The target is a bacterial plasmid stabilization protein.

Target sequence: MEIFQTADFTKQLRKFPKDSLRLYMVQEKRFRENLRDPRLHMKKLQGLDGVYSFRVTRLYRVLFYFQSSDAVVFFAIGHRKDVYR

Starting antibody Fv, numbered sequentially along its heavy (H:) and light (L:) chains: VH: QITLKESGPTLVKPTQTLTLTCTVSGFSLTSNVVNWIRQPPGKALEWLGVIILGNFAFYNAAFMSRLTITKDNSKNQVVLTMNNMDPVDTATYYCARVDLESDISDLDYWGQGTLVTVSS VL: DIQMTQSPSSLSASVGDRVTITCKASQDVSIEVAWYQQKPGKAPKLLIYDNSKRATGVPDRFSGSGYGTDFTFTISSLQPEDIATYFCQQRSNQYRTFGQGTKLEIK

Predicted starting complex, target first:
């Protein structure tokens, strides 16, 4: 499974404190190994066709979509109150 | 009252760039997503794309090389740009919305559409 | 790339008839199918979403059913104002795909 990141995703990620970035890297590794890892809490978003999320922390989410069966694109990361806006 | 209205040129020459603006009223572009759909005369509806976030859109693969959709939340506008127009692109162009806060996850409000003719 | 194949392409029926239109998806779309009505010269109108749910203000005579790849749209008792073209649409991925349409006429 290949992971691609949009320019906007990378820009948002650069705003994270070091502790939050470390937690993101842990979750990214879990995602690469098994995107169905229950610690990700992956879900399909209502109203945003083909858009999925997983948790970085209890409060932060990554939004992604499948580019193919072998590739995903991470396009947003942020606080769960704001990231779906 | 919820409305969407497409505006822009109705006649475009081959190779020119089409720019259409969807102006929305009665809902916010921060809680609703706007799609673009076209319909060649007498033919099926063809989905073009959707603007998800202010800087992210999904596009129909057949058009993605020449299609750009952007939005301006403060102006209540969603803009379609399509490069290198051809006579086969003659169609009625619609914008339509999905309400992200509704149980309905489909296109419940549509603009009236605008016919764009591509000819020499 | 999910294709929606709609049949028949046209049909003619009498007022009061039961009308059935089908749509087949090229792969599993679960229940994520909508049906639209389009009258001549007008924008499409959403009738059915999530396969079987009626949109606001849509009469009870309109219904949908199916799962996976095979979907059916039904008008239980055809009315004169139901003359239109009907389209199915899938949304199971980030792309929306419409069927080619079914033109419905009254005898």
């Amino acid at each position: 499974m290949e992971i691609f990141q949009t320019a906007d995703f990378t820009k948002q990620l650069r705003k994270f404190p070091k502790d939050s970035l470390r937690l993101y890297m842990v979750q990214e590794k879990r995602f690469r190994e098994n995107l169905r890892d229950p610690r990700l809490h992956m879900k399909k978003l209502q109203g945003l066709d083909g858009v999925y999320s997983f948790r970085v922390t209890r409060l932060y989410r990554v939004l992604f979509y499948f580019q193919s069966s072998d590739a995903v694109v991470f396009f947003a990361i942020g606080h769960r109150k704001d990231v779906y806006r | 009252q919820i409305t969407l209205k497409e505006s822009g040129p109705t006649l475009v020459k081959p190779t020119q760039t089409l720019t259409l603006t969807c102006t929305v009223s009665g809902f916010s572009l921060t809680s609703n997503v706007v799609n673009w759909i076209r319909q060649p005369p007498g033919k099926a509806l063809e989905w073009l794309g959707v603007i998800i976030l202010g800087n992210f859109a999904f596009y129909n693969a057949a058009f993605m090389s020449r299609l750009t959709i952007t939005k301006d939340n403060s102006k209540n506008q969603v803009v379609l740009t399509m490069n290198n127009m051809d006579p086969v692109d003659t169609a009625t162009y619609y914008c339509a919305r999905v309400d992200l806060e509704s149980d309905i996850s489909d296109l419940d409000y549509w603009g009236q559409g605008t016919l764009v003719t591509v000819s020499s | 790339d999910i294709q929606m194949t709609q049949s028949p392409s046209s049909l003619s029926a009498s007022v009061g008839d039961r009308v059935t239109i089908t749509c087949k998806a090229s792969q599993d779309v679960s229940i994520e199918v909508a049906w639209y009505q389009q009258k001549p010269g007008k924008a499409p109108k959403l009738l059915i979403y999530d396969n079987s749910k009626r949109a606001t203000g849509v009469p009870d005579r309109f219904s949908g059913s199916g799962y996976g790849t095979d979907f059916t749209f039904t008008i239980s008792s055809l009315q004169p104002e139901d003359i239109a073209t009907y389209f199915c649409q899938q949304r199971s991925n980030q792309y929306r795909t419409f069927g080619q349409g079914t033109k419905l006429e009254i005898k």

Nothing here has been measured; every structure and every effect on binding is a computed prediction.

The thing to know about L:S92R is that it is predicted to weaken the interaction greatly compared with the starting design, our initial reference. L:Ser92, in CDR-L3, hydrogen-bonds through its backbone to target Lys44. Arginine keeps that backbone but brings a long, positive side chain near the lysine, so repulsion or crowding may be at work. The mutant cannot be placed reliably on the target, and the swap is dropped.

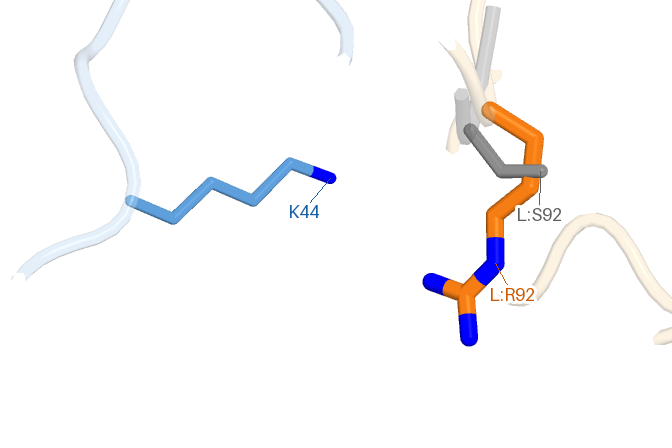
L:S92R beside target Lys44, with the old side chain in gray, the new one in orange and the target in blue. Only one of the repeated predictions is pictured each time, with dashes for its possible hydrogen bonds; some don't hold up in repeat predictions, and the text doesn't count them.

H:F58M and L:Q94H are evaluated together, and the computed call is strongly unfavorable. In the reference, H:Phe58 of CDR-H2 rests against target Val51 and Tyr65, while L:Gln94 of CDR-L3 hydrogen-bonds to the backbone of target Phe66. Methionine gives up the flat ring, and histidine changes the reach and geometry of the polar group. Either could be costly, but no trustworthy complex emerges, and the two effects cannot be separated.

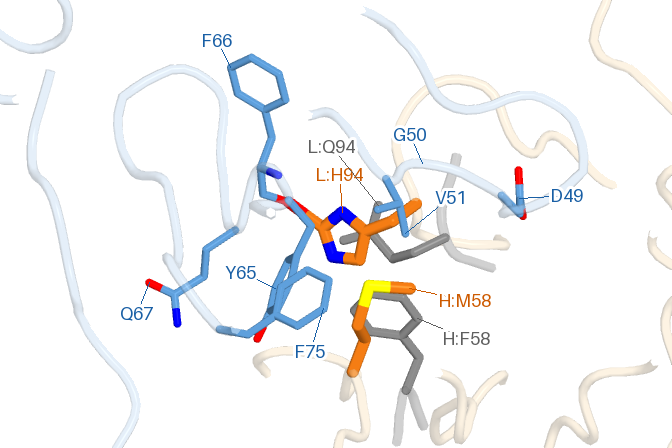
H:F58M and L:Q94H, with target residues including Val51, Tyr65 and Phe66.

When you put H:G54Y into the binder, predicted affinity rises sharply. H:Gly54, in CDR-H2, has no lasting contact with the target, whereas tyrosine lies against target Leu63, Ala76 and Gly78. Its neighbors adjust: H:Ile52 picks up target Phe75, H:Leu53 moves from Phe75 to target Leu48, and H:Asn55 loses its hydrogen bond to target Asp8. Covering a nonpolar patch with a large ring probably outweighs that loss. This mutant becomes the reference.

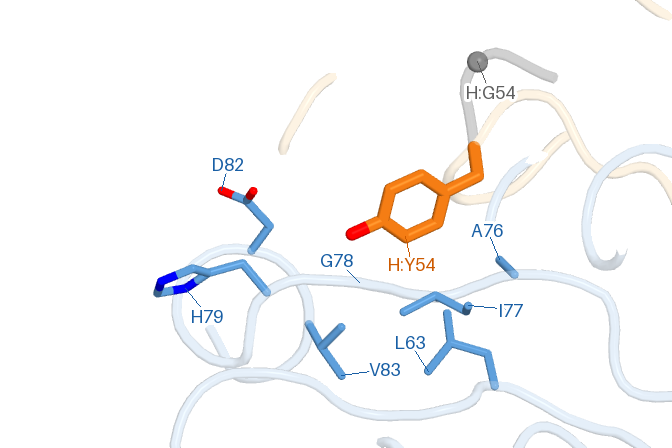
H:G54Y near target Leu63, Ala76 and Gly78, with the old binder laid onto the new pose.

L:N51A appears inconsequential for predicted binding. Neither asparagine nor alanine at this CDR-L2 position keeps in contact with the target, so removing the amide takes nothing evident from the interface. The reference stands.

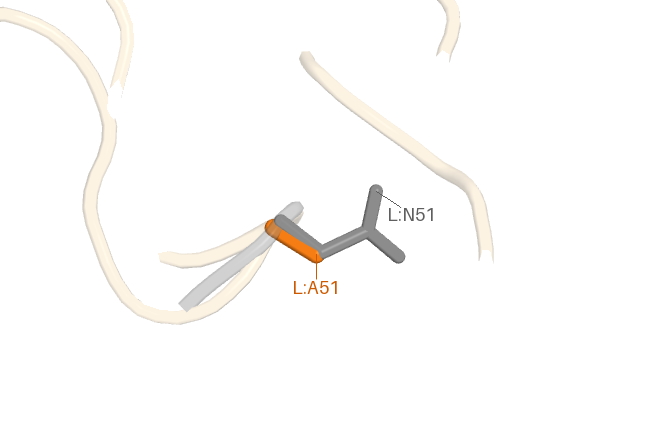
L:N51A, with no target residue close enough to be drawn.

For the mutant combining H:E101N with L:N51A, the computed verdict is an improved binder. The light-chain position still has no stable target contact, and position 101 of CDR-H3 only grazes target Arg85 before and after. Since L:N51A alone is neutral, H:E101N is the likelier cause, though the two could act jointly. The contacts do not explain why shedding this negative charge would help. Both swaps enter the reference.

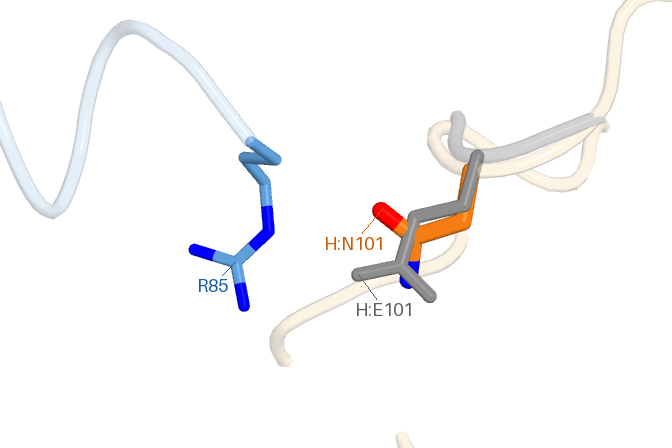
H:E101N beside target Arg85.

It seems from the modelling that the H:Y54Q mutant binds less strongly than the reference. Glutamine gives up the tyrosine's packing against target Leu63, Ala76 and Gly78 and merely brushes target Arg85. Next door, H:Leu53 trades target Leu48 for Phe75 and Tyr84. A flexible, polar amide is probably a poor substitute for a ring on this surface, and tyrosine stays.

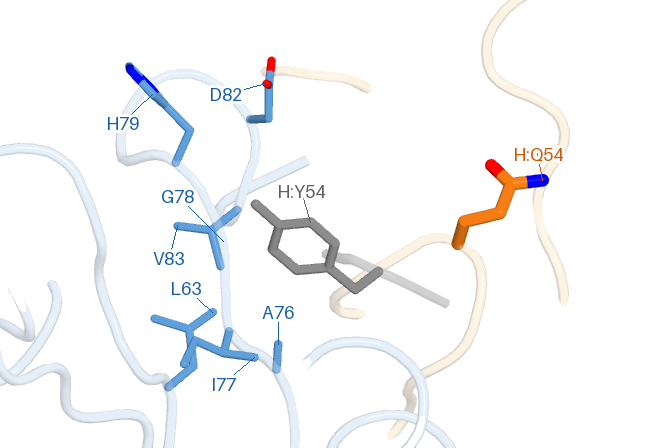
H:Y54Q, with target residues including Leu63, Ala76 and Gly78.

The thing to know about H:Y54S paired with L:S92E is that it severely weakens the modelled interaction, leaving no dependable pose. Serine is too small to cover the patch that H:Tyr54 occupies. L:Ser92 by now touches target Lys44 only lightly, and although glutamate might attract that lysine, it does not rescue the pair. Its own effect remains unknown, and neither swap is kept.

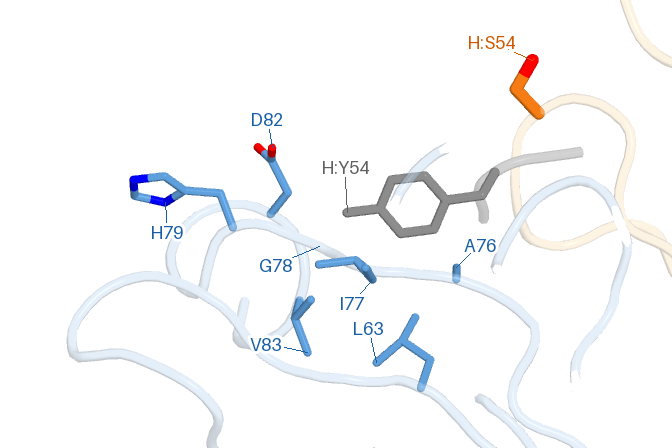
H:Y54S near target Leu63, Ala76 and Gly78, with the mutant laid onto the earlier design's pose.

H:Y54R is evaluated alongside H:V98I, and the predicted effect on binding is very unfavorable. Arginine, like glutamine, leaves the tyrosine's patch and only skims target Arg85. H:Leu53 again shifts from target Leu48 to Phe75 and Tyr84, and H:Ile52 loses target Phe75. In CDR-H3, position 98 has just a faint contact with target Gly47 either way. The missing ring is the natural suspect, though the isoleucine may contribute. The reference is unchanged.

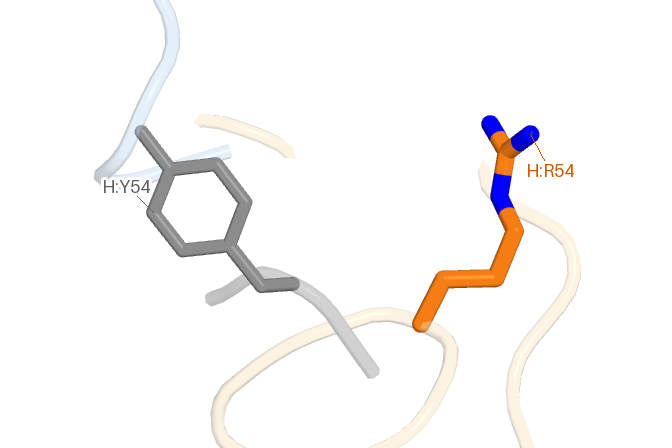
H:Y54R, with the old binder laid onto the new pose and no target residue near enough to be drawn.

When you put H:L100I and L:Q94M into the binder, predicted affinity falls. Isoleucine in CDR-H3 preserves the leucine's contacts with target Gly47 and Leu48. Methionine cannot make the glutamine's hydrogen bond to target Phe66; it instead settles against target Leu48, Asp49 and Val51, with a backbone-to-backbone hydrogen bond to Asp49.

Elsewhere, H:Leu53 gains target Leu63 and L:Asn93 gains target Gly50. However, L:Glu32 loses its salt bridge to target Lys44 and sits near the like-charged Asp49, L:Arg91 stops packing against that aspartate, and H:Ser102 loses its backbone hydrogen bond to target Gln46. The added packing apparently fails to repay the disturbed polar contacts, and both swaps are dropped.

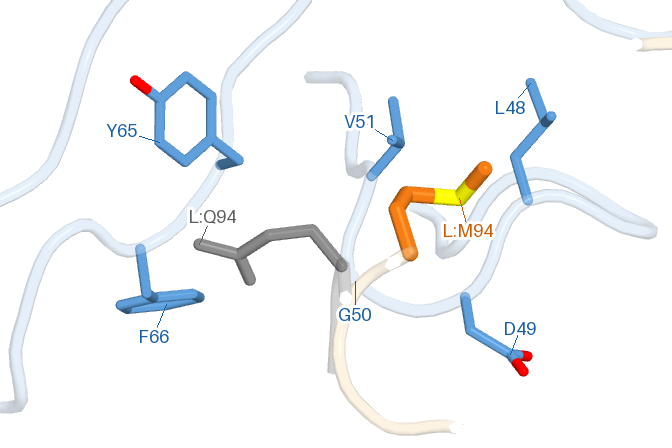
L:Q94M, with target residues including Leu48, Asp49, Val51 and Phe66.

L:N93F appears to make little difference to predicted binding. Both side chains at this CDR-L3 position hardly reach target Asp49 and Gly50, so the ring finds little to cover. H:Asp103 and H:Ser105 gain hydrogen bonds to target Gln46 and Gly47 respectively, L:Gln94 switches from the backbone of target Phe66 to that of Gly50, and L:Arg91 loses its salt bridge to target Asp49. These changes may roughly cancel. Asparagine stays.

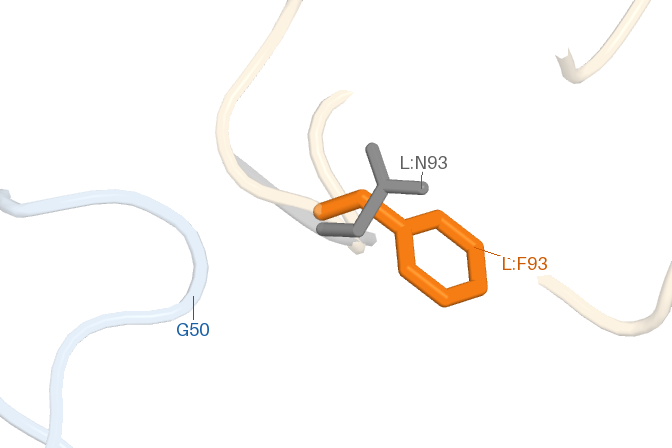
L:N93F beside target Gly50.

For H:L100F with L:R96I, the computed verdict is a badly impaired binder, with no reliable placement on the target. Isoleucine cannot replace the salt bridge from L:Arg96 in CDR-L3 to target Asp49, and phenylalanine may be too bulky where H:Leu100 meets target Gly47 and Leu48. Either could account for the result, and neither is carried forward.

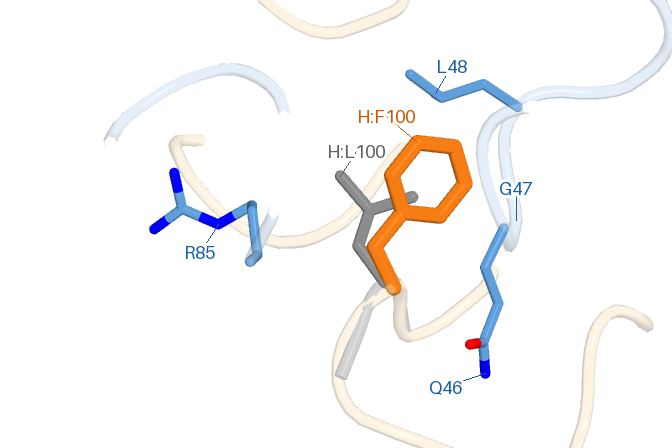
H:L100F near target Gln46, Gly47, Leu48 and Arg85, with the mutant laid onto the earlier design's pose.

The mutant carrying H:S31E and H:S102L seems, by prediction, to bind less strongly than the reference. Glutamate in CDR-H1, like the serine before it, only grazes target Arg85 and forms no salt bridge. Leucine in CDR-H3 retains the backbone hydrogen bond to target Gln46, and H:Leu53 gains target Leu63. These contacts offer no clear reason for the decline. Both serines stay.

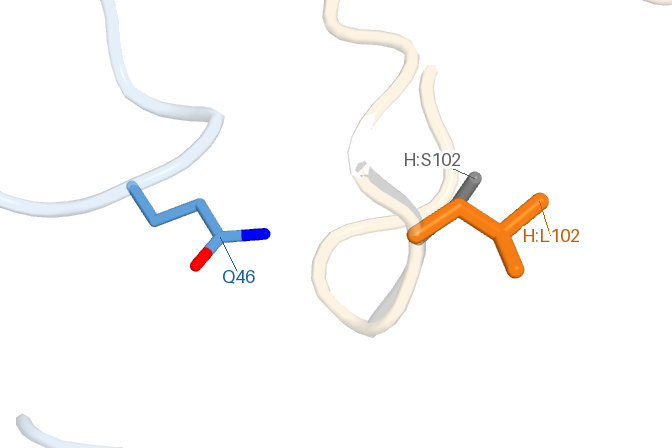
H:S102L beside target Gln46.

The thing to know about H:L100Q is that it leaves the predicted binding essentially alone. Glutamine lies against target Gly47 and Leu48 as leucine does, suggesting that a medium-sized side chain can serve here even with a polar tip. H:Leu53 moves from target Leu48 to Leu63, and L:Arg91 comes near the like-charged target Lys44, with no evident net cost. The reference keeps leucine.

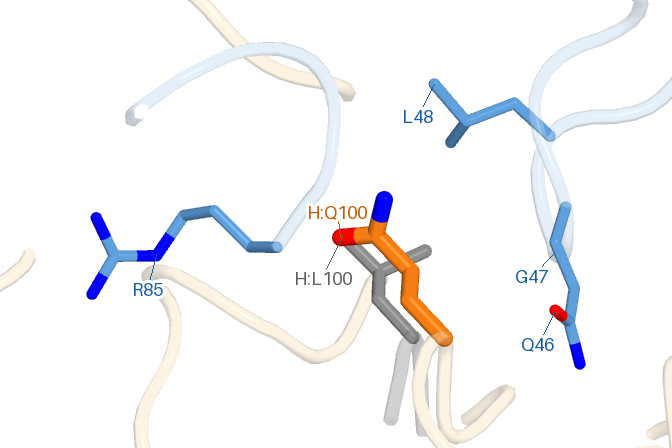
H:L100Q with target Gln46, Gly47, Leu48 and Arg85.

H:F56V and H:A57K, neighbors in CDR-H2, are evaluated together, and the computed call is favorable. Valine maintains the phenylalanine's contacts with target Tyr65 and Phe75, while position 57 has no persistent contact before or after. H:Leu53 leaves target Leu48 for Tyr84 and Arg85, H:Tyr54 exchanges target Leu63 for Phe75, and H:Ile52 releases that phenylalanine. The smaller valine may let the loop seat better, but an indirect effect of lysine cannot be excluded. Both swaps join the reference.

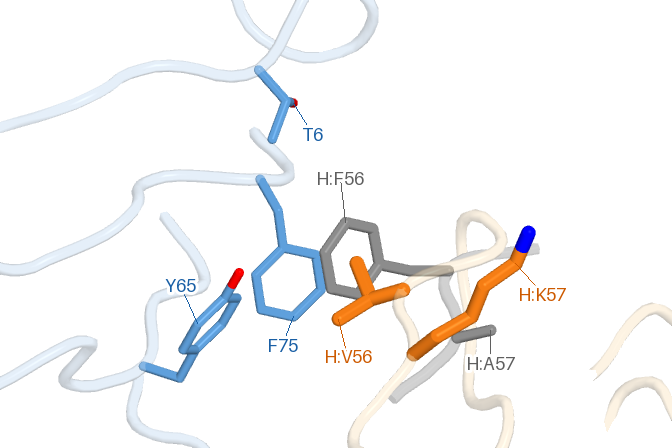
H:F56V and H:A57K with target Thr6, Tyr65 and Phe75.

When you put L:R91V into the binder, predicted affinity falls steeply. L:Arg91 of CDR-L3 lies against target Asp49, which the short valine scarcely reaches, and H:Ser105 loses its hydrogen bond to the backbone of target Gly47. Both length and positive charge probably matter beside this acidic residue. Arginine is retained.

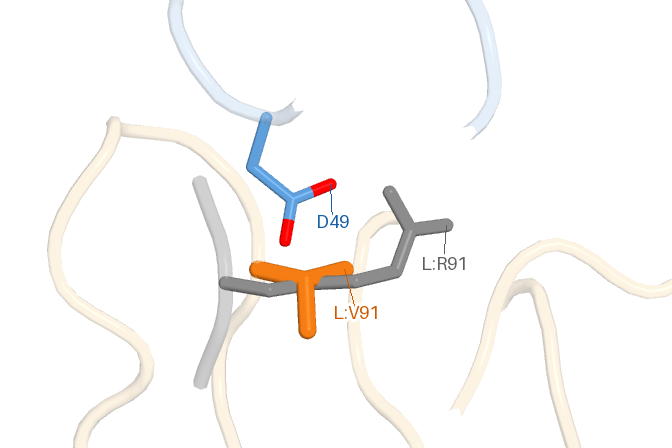
L:R91V beside target Asp49.

The best design overall carries H:G54Y, H:F56V, H:A57K, H:E101N and L:N51A, and is predicted to bind far better than the start.

Its sequence: VH: QITLKESGPTLVKPTQTLTLTCTVSGFSLTSNVVNWIRQPPGKALEWLGVIILYNVKFYNAAFMSRLTITKDNSKNQVVLTMNNMDPVDTATYYCARVDLNSDISDLDYWGQGTLVTVSS VL: DIQMTQSPSSLSASVGDRVTITCKASQDVSIEVAWYQQKPGKAPKLLIYDASKRATGVPDRFSGSGYGTDFTFTISSLQPEDIATYFCQQRSNQYRTFGQGTKLEIK

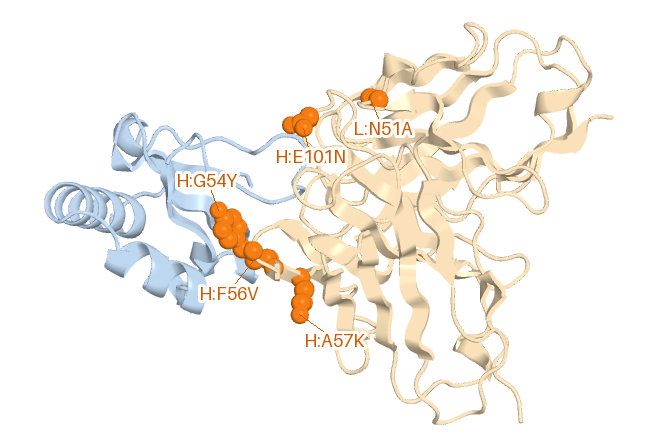
The whole final complex, with the target in pale blue, the binder in pale orange and side chains that differ from the start as orange spheres.

Against this target, the predictions favor a nonpolar CDR-H2 surface covering the strands and adjoining loops. The clearest preference is for an aromatic residue at H:54, where the final tyrosine meets target Phe75, Ala76 and Val83 and hydrogen-bonds to the Val83 backbone. Around it, H:Ile52 covers target Leu48, H:Leu53 meets target Tyr84 and Arg85, and H:Phe58 rests on target Val51 and Tyr65. A small hydrophobic side chain suffices at H:56, at least alongside H:Lys57.

Along the target loop from Lys44 to Asp49, the predictions favor matched charges and close fit: acidic L:Glu32 and small L:Ser92 at Lys44, and the long, basic L:Arg91 and L:Arg96 at Asp49. Leucine or glutamine works at H:100, while H:Asp103 and H:Ser105 supply hydrogen bonds to the same loop and L:Gln94 reaches the backbone of target Phe66.

The predictions argue against removing the ring at H:54, shortening L:Arg91 to valine or placing arginine at L:92. Replacing H:Phe58, L:Gln94 or L:Arg96 also looks risky, though that evidence comes only from paired swaps.